The target is a restriction endonuclease from Deinococcus.

Target sequence: MQLNDQLVTEYKSESQRARIMTEYWVGSHIACPRCQGTLTPLSNNARGADFSCANCTQRFQLKSYRGKSKSKLIGAEYRTTLKTHLSEDAPDLLVLRFQRDLTVNEVIHYRKDDICEHHILPRKPLGPNARRAGWQGCMLDLSSIPGTMIFPLIH

Starting nanobody, numbered sequentially along the chain: QVQLQESGGGLVQPGGSLRLSCAASGSTFGGNSMGWYRQTPGNQRELVATIFVFGTEIYADSLKGRFTISRENAENTVYLQMNSLKPEDTAIYYCKYRLLSSSNSVLSYWGQGTQVTVSS

Predicted complex (target, then binder):
């Protein structure tokens, strides 16, 4: 099962192309891993989440990457990620891995209840010469978090 | 099995200071986040401050500069220094403790709360 690159013919950024393709694919193929309801896309203004379930209201953040399996993923801005994690409506995490030929290998669900601050690692802030000097990202360390493969379906 | 004991609340005049403390006891491990929340009647608990395992401090925006969170890791104790207190700071203050269990489950614990009253 493949991502659809016809959705992104006018985009140059590899990360933006991946985001659009993977969000569309998840909304089309993945049921809510908590309750099997419909995942509804959220607007770009809903920081910290990309989907919510129409049935149970659980929010989900989607992260994607290409290539071989990884346990550490680049996250968003560190302080905002911590604030979102502290919120009552903190999102679960969906991690989608795909290949250069756009084949979707797997989607893994991580429950927010299993994510601790130890898994949200601060990265070095951008230096004074960077376009966004002082901005600090995070690294998500998933190596010790139990994840559930929700795609492909396993008999 | 973690128990939290808050202390340091009480009555204080506007402009005064208080220092809250929260000690965690029971089966605790290193590498935990601790924080303070507050609640007024008829409202939800709101974040006051949290200190995370890697030392980052997050404060509610309205409290910047007046409150300072600190932590004694060896004692599993978190403190909240509250300066320049205002009547709107009157609330029950709750300690929250989050830890990663030996089974990699995230557990959250709340204290019983301590009353802070700011009035002339």
């Amino acid at each position: 099962m493949q991502l659809n690159d016809q959705l992104v013919t006018e985009y140059k950024s590899e990360s933006q192309r991946a985001r659009i393709m993977t969000e569309y694919w998840v909304g089309s193929h993945i049921a809510c891993p908590r309750c099997q309801g419909t995942l509804t896309p959220l607007s770009n203004n809903a920081r910290g989440a990309d989907f919510s379930c129409a049935n149970c209201t659980q929010r989900f953040q989607l992260k994607s990457y290409r290539g071989k399996s990884k346990s550490k993923l680049i996250g968003a801005e560190y302080r905002t990620t911590l604030k979102t994690h502290l919120s009552e409506d903190a999102p679960d995490l969906l991690v989608l891995r795909f290949q250069r030929d756009l084949t979707v290998n797997e989607v893994i669900h991580y429950r927010k209840d299993d994510i601790c601050e130890h898994h949200i690692l601060p990265r070095k802030p951008l230096g004074p010469n960077a376009r966004r000097a002082g901005w600090q990202g995070c690294m998500l360390d998933l190596s010790s978090i139990p994840g559930t493969m929700i795609f492909p379906l396993i008999h | 099995q973690v128990q939290l004991q808050e202390s340091g609340g009480g009555l204080v005049q506007p402009g005064g200071s208080l220092r809250l403390s929260c000690a965690a006891s029971g089966s605790t491990f290193g590498g935990n986040s601790m924080g303070w929340y507050r609640q007024t009647p008829g409202n939800q608990r709101e974040l006051v401050a949290t200190i995370f395992v890697f030392g980052t401090e997050i404060y509610a925006d309205s409290l910047k500069g007046r409150f300072t969170i600190s932590r004694e890791n060896a004692e599993n104790t978190v403190y909240l220094q509250m300066n320049s207190l205002k009547p709107e700071d009157t609330a029950i203050y709750y300690c929250k403790y989050r830890l990663l269990s030996s089974s990699n489950s995230v557990l959250s614990y709340w204290g019983q709360g301590t009353q802070v009253t700011v009035s002339s």

All structures and binding effects described here came from computational prediction, not from laboratory measurement.

The first mutant carried Gly30Asn in CDR1. The starting design could not be placed reliably on the target, so Gly30 had no known partners. Predicted affinity rose, and this mutant became the template, the best design so far. Asn30 made no lasting contact, leaving the gain unexplained.

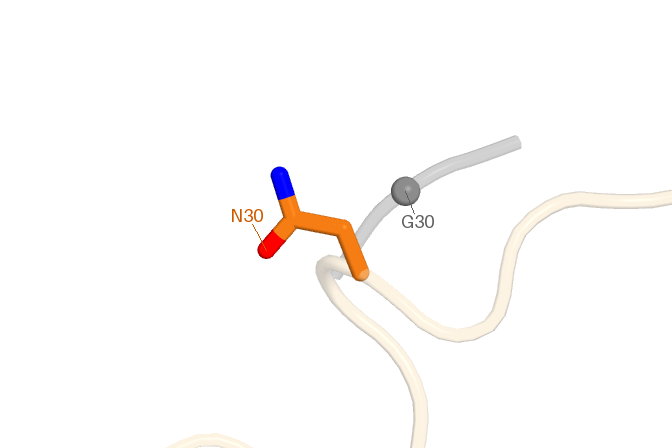
Gly30Asn, with no target residue near enough to draw; close-ups show old side chains in gray, new ones in orange and target residues in blue. Dashes in these pictures mark polar contacts in a single prediction; the text goes by what most predictions agree on, which may be fewer bonds.

Asn32Leu/Thr56Val/Asn104Gly changed all three CDRs. Asn32 had grazed target Glu117, Thr56 had rested on Leu82, and Asn104 had hydrogen-bonded to the Ser144 backbone. The predicted effect was strongly positive, and all three edits entered the template. Leu32 now packed against Glu117, while Val56 and Gly104 made only light contacts. In the binder's framework, Tyr37 gained a hydrogen bond to the target's Leu86 backbone and Arg45 a salt bridge with Glu88, while CDR2 lost packing on Glu117, Leu121 and Pro122. The binder may have settled into a better seat, though no single edit could be credited.

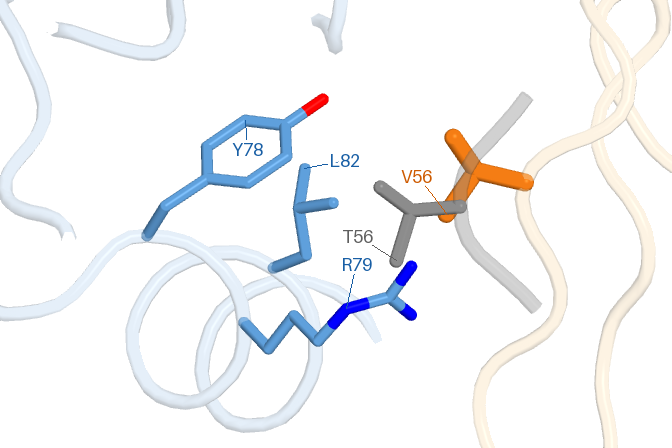
Thr56Val beside target Tyr78, Arg79 and Leu82.

Ile58Val shortened a CDR2 side chain lying against target Arg79, Leu82, Lys83 and Leu86. Predicted affinity was essentially unchanged, and the template stayed. Valine kept these partners except Leu86, and binder Leu47 picked up Lys83. Isoleucine's extra carbon seemed dispensable.

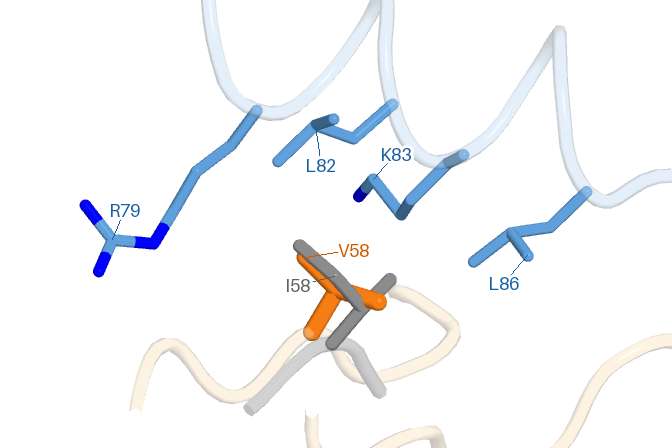
Ile58Val with target Arg79, Leu82, Lys83 and Leu86.

Phe52Leu/Phe54Ser/Glu57Thr/Ile58Val reworked CDR2. Both phenylalanines had touched target Glu117, and Phe52 also Leu82 and Leu86. Glu57 had bonded to Arg79 through its backbone, and Ile58 lay on the same helix. The combination was computed to be favorable and became the template. Leu52 retained Leu82 and Glu117, Ser54 lost contact, Thr57 kept the backbone bond, and Val58 lay on Arg79 and Leu82. Binder Arg45 lost its salt bridge, but Leu32 gained target Cys116 and His118, and Ser33 hydrogen-bonded to Glu117. Removing two bulky rings may have let CDR1 approach more closely.

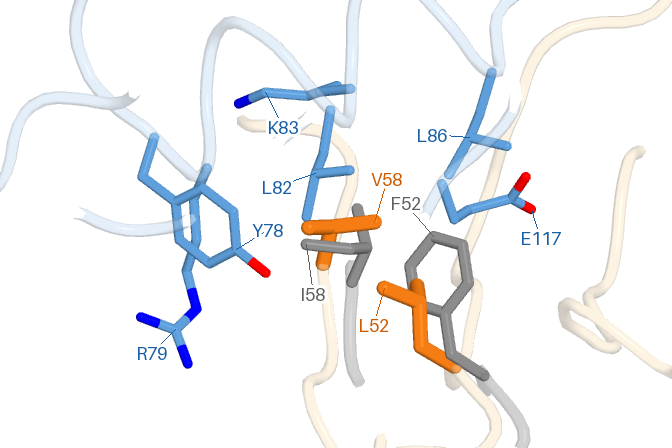
Ile58Val and Phe52Leu with target Tyr78, Arg79, Leu82, Lys83, Leu86 and Glu117.

In Ser33Asp/Val56Ile/Ser103Leu, the replaced residues were Ser33, bonded to target Glu117, Val56, resting on Tyr78, and Ser103, brushing Pro146 and Met149. Predicted affinity fell. Ile56 still met Tyr78 and Leu103 remained peripheral, but Asp33 put a negative charge beside Glu117, and binder Leu32 lost its contact with that glutamate. Repulsion between the carboxylates was the likeliest cause.

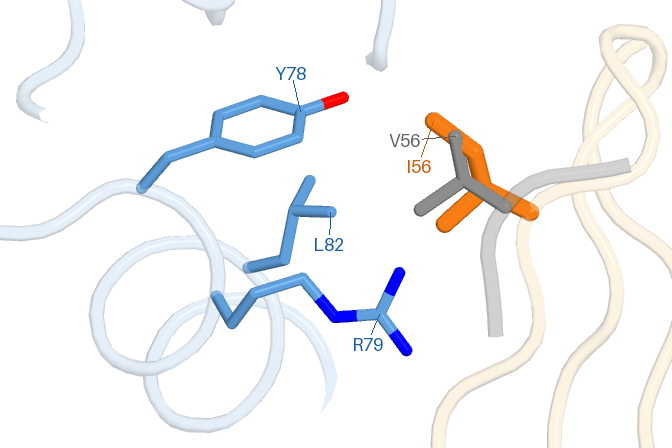
Val56Ile near target Tyr78, Arg79 and Leu82.

Ser33Tyr/Val56Gln/Ser105His replaced the serines that hydrogen-bonded to target Glu117 and Asp114, along with the valine on Tyr78. Predicted affinity was much lower. Gln56 formed a hydrogen bond to Tyr78, but Tyr33 lay on Leu86 and His105 on Met149, so both serine bonds were gone. Binder Leu32 also left Glu117 and His118. Small hydroxyl groups probably suited these acidic partners better than rings did.

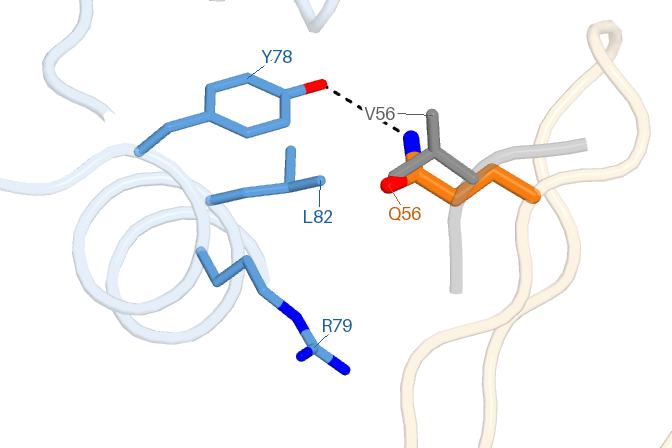
Val56Gln near target Tyr78, Arg79 and Leu82.

Thr50Leu/Thr57Gln/Gly104Trp/Ser105Arg enlarged two residues each in CDR2 and CDR3. Thr50 had packed on target Leu86, the Thr57 backbone had bonded to Arg79, Gly104 had skimmed Asp114 and Met149, and Ser105 had bonded to Asp114. The predicted effect was negative. Leu50 and Gln57 preserved the old contacts, and Trp104 reached Pro146. Arg105 lay against Met149 instead of pairing with Asp114, and binder Leu100 lost Cys116. The added bulk may have disturbed the fit of CDR3.

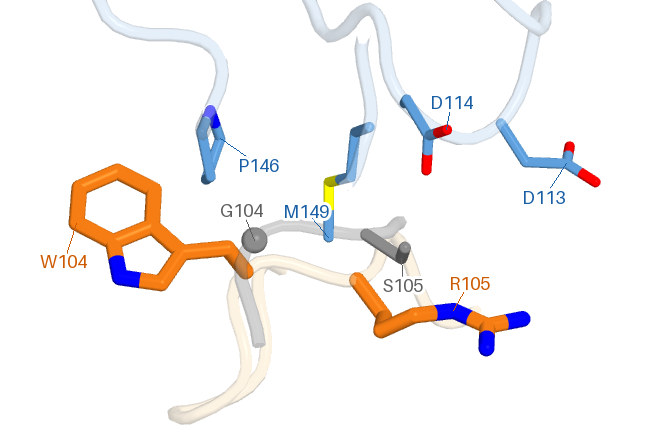
Ser105Arg and Gly104Trp with target Asp113, Asp114, Pro146 and Met149.

Arg98Asn changed a CDR3 residue that both packed on target Leu86 and formed a salt bridge with Glu117. This single edit was predicted to be harmful. Asn98 still hydrogen-bonded to Glu117, but offered no charge and no longer reached Leu86. Arginine apparently did two jobs, its long stem covering a hydrophobic residue while its tip paired with an acid.

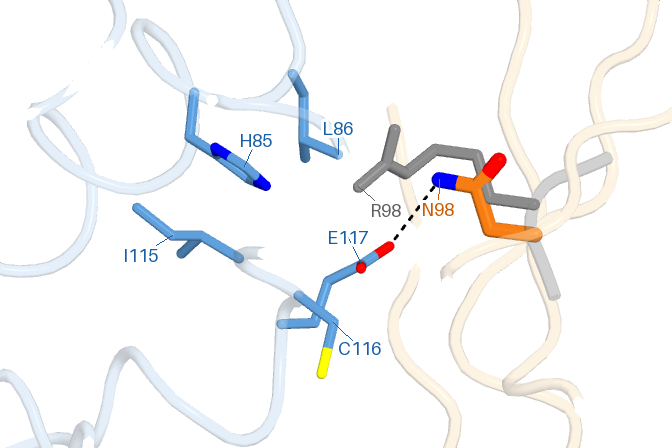
Arg98Asn with target His85, Leu86, Ile115, Cys116 and Glu117.

Leu32Phe/Leu52Asn/Val106Ile altered three aliphatic residues. Leu32 had covered target Cys116, Glu117 and His118, and Leu52 had touched Leu82 and Glu117. Val106 had packed on Asp113 and Cys116, with a main-chain hydrogen bond to Asp113. Predicted affinity fell sharply. No reliable pose emerged, so contacts could not show why. Crowding near Cys116 and a polar amide beside Leu82 were both possibilities.

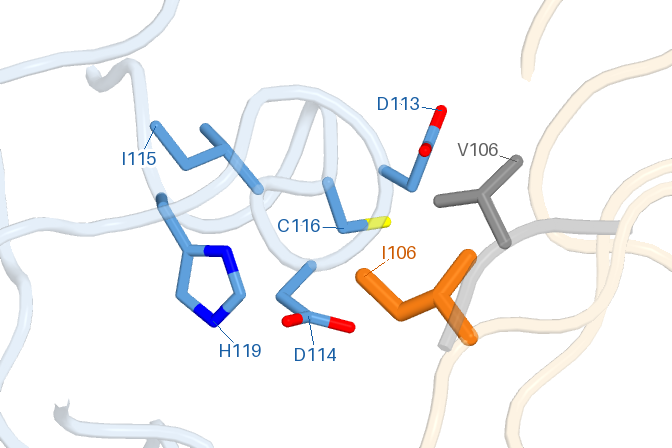
Val106Ile with target Asp113, Asp114, Ile115, Cys116 and His119.

The next mutant was Val58Tyr/Tyr59Lys/Arg98Phe/Ser105Tyr. Val58 had lain on target Arg79 and Leu82, Tyr59 had grazed Lys83, Arg98 had held Leu86 and Glu117, and Ser105 had bonded to Asp114. The set was computed to be highly unfavorable. The binder moved to another surface, with Tyr58 on target Asn4, Phe98 on Tyr24, Gly27 and Ser28, Tyr105 on Arg19, and Lys59 unengaged. Losing the partners of both acids may have cost it the original site.

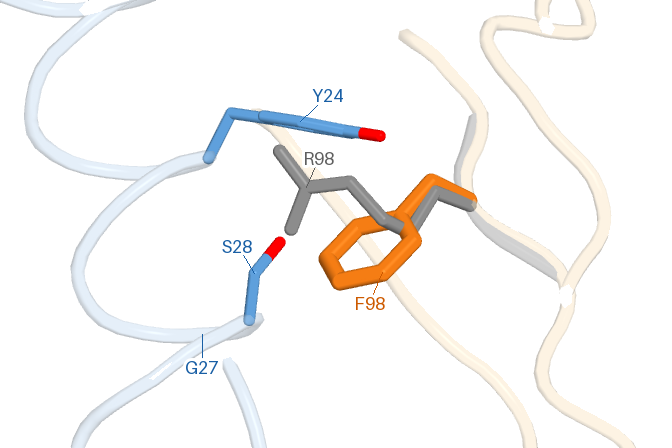
Arg98Phe with target Tyr24, Gly27 and Ser28, the template superimposed on the mutant's pose.

Ser103Phe put a ring where the serine had lightly touched target Pro146 and Met149. It was predicted to be harmless but no improvement, and was not kept. Phe103 only brushed Met149, suggesting a rim position where a hydrophobic group found little to cover.

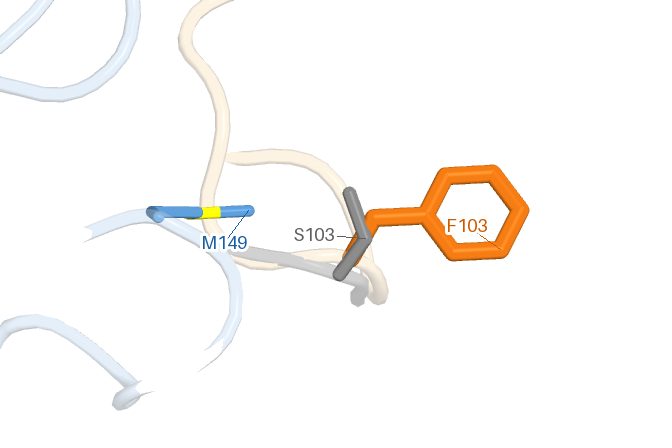
Ser103Phe beside target Met149.

Leu32Val/Arg98Met/Ser103Thr/Gly104Gln replaced the leucine spanning target Cys116 to His118, the arginine on Leu86 and Glu117, and two CDR3 residues near Met149. The predicted effect was strongly negative. Val32 merely grazed Glu117, Met98 merely grazed Leu86, and binder Ser105 lost its bond to Asp114. Packing Gln104 on Pro146, with Thr103 nearby, did not compensate. Valine was probably too short, and methionine could not form the salt bridge.

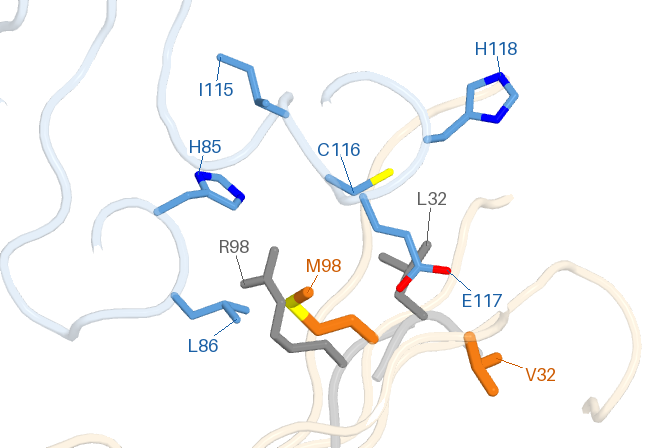
Arg98Met and Leu32Val with target His85, Leu86, Ile115, Cys116, Glu117 and His118.

In Leu52Arg/Leu100Phe/Gly104Leu, Leu52 had touched target Leu82 and Glu117, Leu100 had rested on Cys116, and Gly104 had skimmed Asp114 and Met149. Predicted affinity was far lower, and the binder could not be placed with confidence. With no contacts to inspect, the cause remained open. Arginine might have paired with Glu117, but would also have brought charge against hydrophobic Leu82.

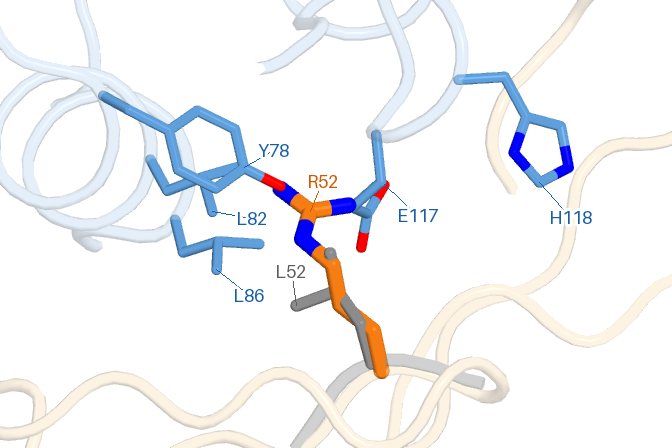
Leu52Arg overlaid on the template's pose, with target Tyr78, Leu82, Leu86, Glu117 and His118.

Leu52Pro/Val56Ile/Ser103Asn/Gly104His changed the leucine between target Leu82 and Glu117, the valine on Tyr78, and the CDR3 pair near Met149. A large drop in predicted affinity followed. Ile56 spread over Tyr78, Arg79 and Leu82, Asn103 stayed marginal and His104 met Pro146. However, Pro52 made no stable contact, and binder Leu32 lost Glu117 and His118. Proline, short and lacking a backbone NH, may have both removed packing and distorted CDR2.

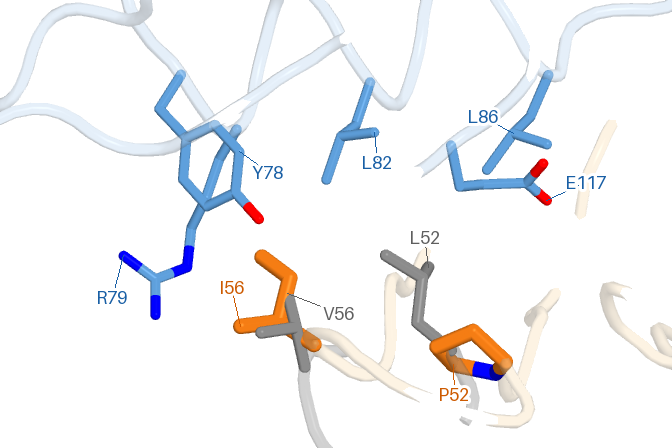
Val56Ile and Leu52Pro with target Tyr78, Arg79, Leu82, Leu86 and Glu117.

Asn30Ser/Leu32Tyr/Ser54Thr exchanged two residues without lasting target contacts and the leucine on Cys116, Glu117 and His118. It was computed to be unfavorable. Ser30 and Thr54 stayed unengaged, while Tyr32 kept Cys116 and His118 but not Glu117. In CDR3, Leu100 lost target Cys116 and Ser105 lost Asp114, so the larger ring may have displaced the neighboring loop.

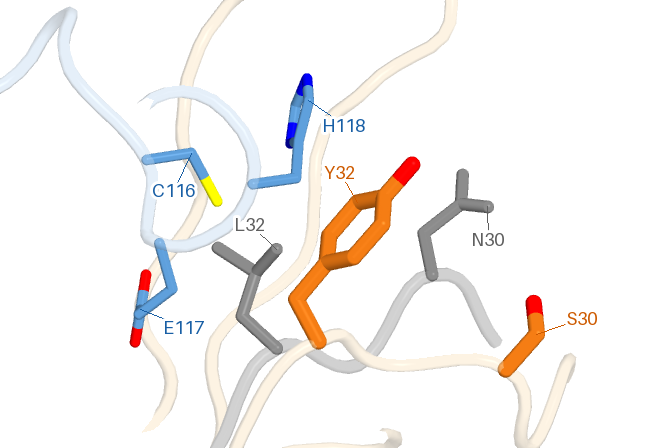
Leu32Tyr and Asn30Ser with target Cys116, Glu117 and His118.

Thr57Glu restored the starting residue where threonine's backbone had bonded to target Arg79. The predicted effect was neutral, and the template stayed. Glu57 kept the bond, as expected of a main-chain interaction, although binder Val58 lost Arg79. Since Ile58Val alone had also been neutral, the earlier CDR2 gain probably came from Phe52Leu, Phe54Ser or both.

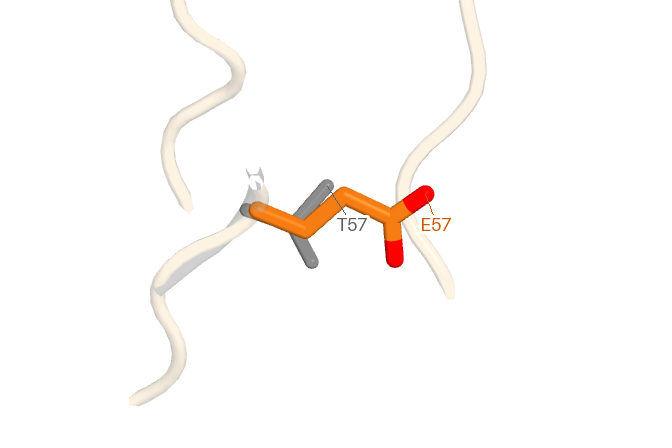
Thr57Glu, with no target residue near enough to draw.

The best design overall was the fourth mutant, which differed from the start by Gly30Asn/Asn32Leu/Phe52Leu/Phe54Ser/Thr56Val/Glu57Thr/Ile58Val/Asn104Gly. Its predicted affinity was far higher, and its interface was modelled with confidence.

Final sequence: QVQLQESGGGLVQPGGSLRLSCAASGSTFNGLSMGWYRQTPGNQRELVATILVSGVTVYADSLKGRFTISRENAENTVYLQMNSLKPEDTAIYYCKYRLLSSSGSVLSYWGQGTQVTVSS

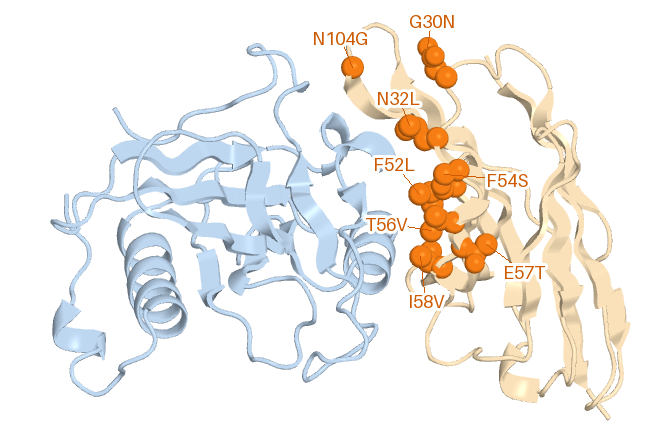
The final complex, with the target in pale blue, the binder in pale orange and side chains that differ from the start as orange spheres.

On this target, the predictions favored a binder that covered two neighboring patches. Along the helix from Tyr78 to Leu86, they favored modest, largely aliphatic side chains: binder Thr50, Leu52, Val56 and Val58. The framework added Tyr37 bonding to the target's Leu86 backbone, Leu47 and Asp61 on Lys83, and Arg45 on Glu88. At the acidic patch from Asp113 to His118, they favored binder Arg98 for its charge and reach, small hydrogen-bond donors at Ser33 and Ser105, and aliphatic packing from Leu32, Leu100 and Val106. Binder positions 57 and 103 tolerated change.

The predictions argued against an acid near target Glu117, the loss of binder Arg98, shorter or aromatic residues at 32, polar residues or proline at 52, and bulk at 33, 104 or 105. Of these warnings, only the one about Arg98 rested on an isolated edit; the others were inferred from combinations.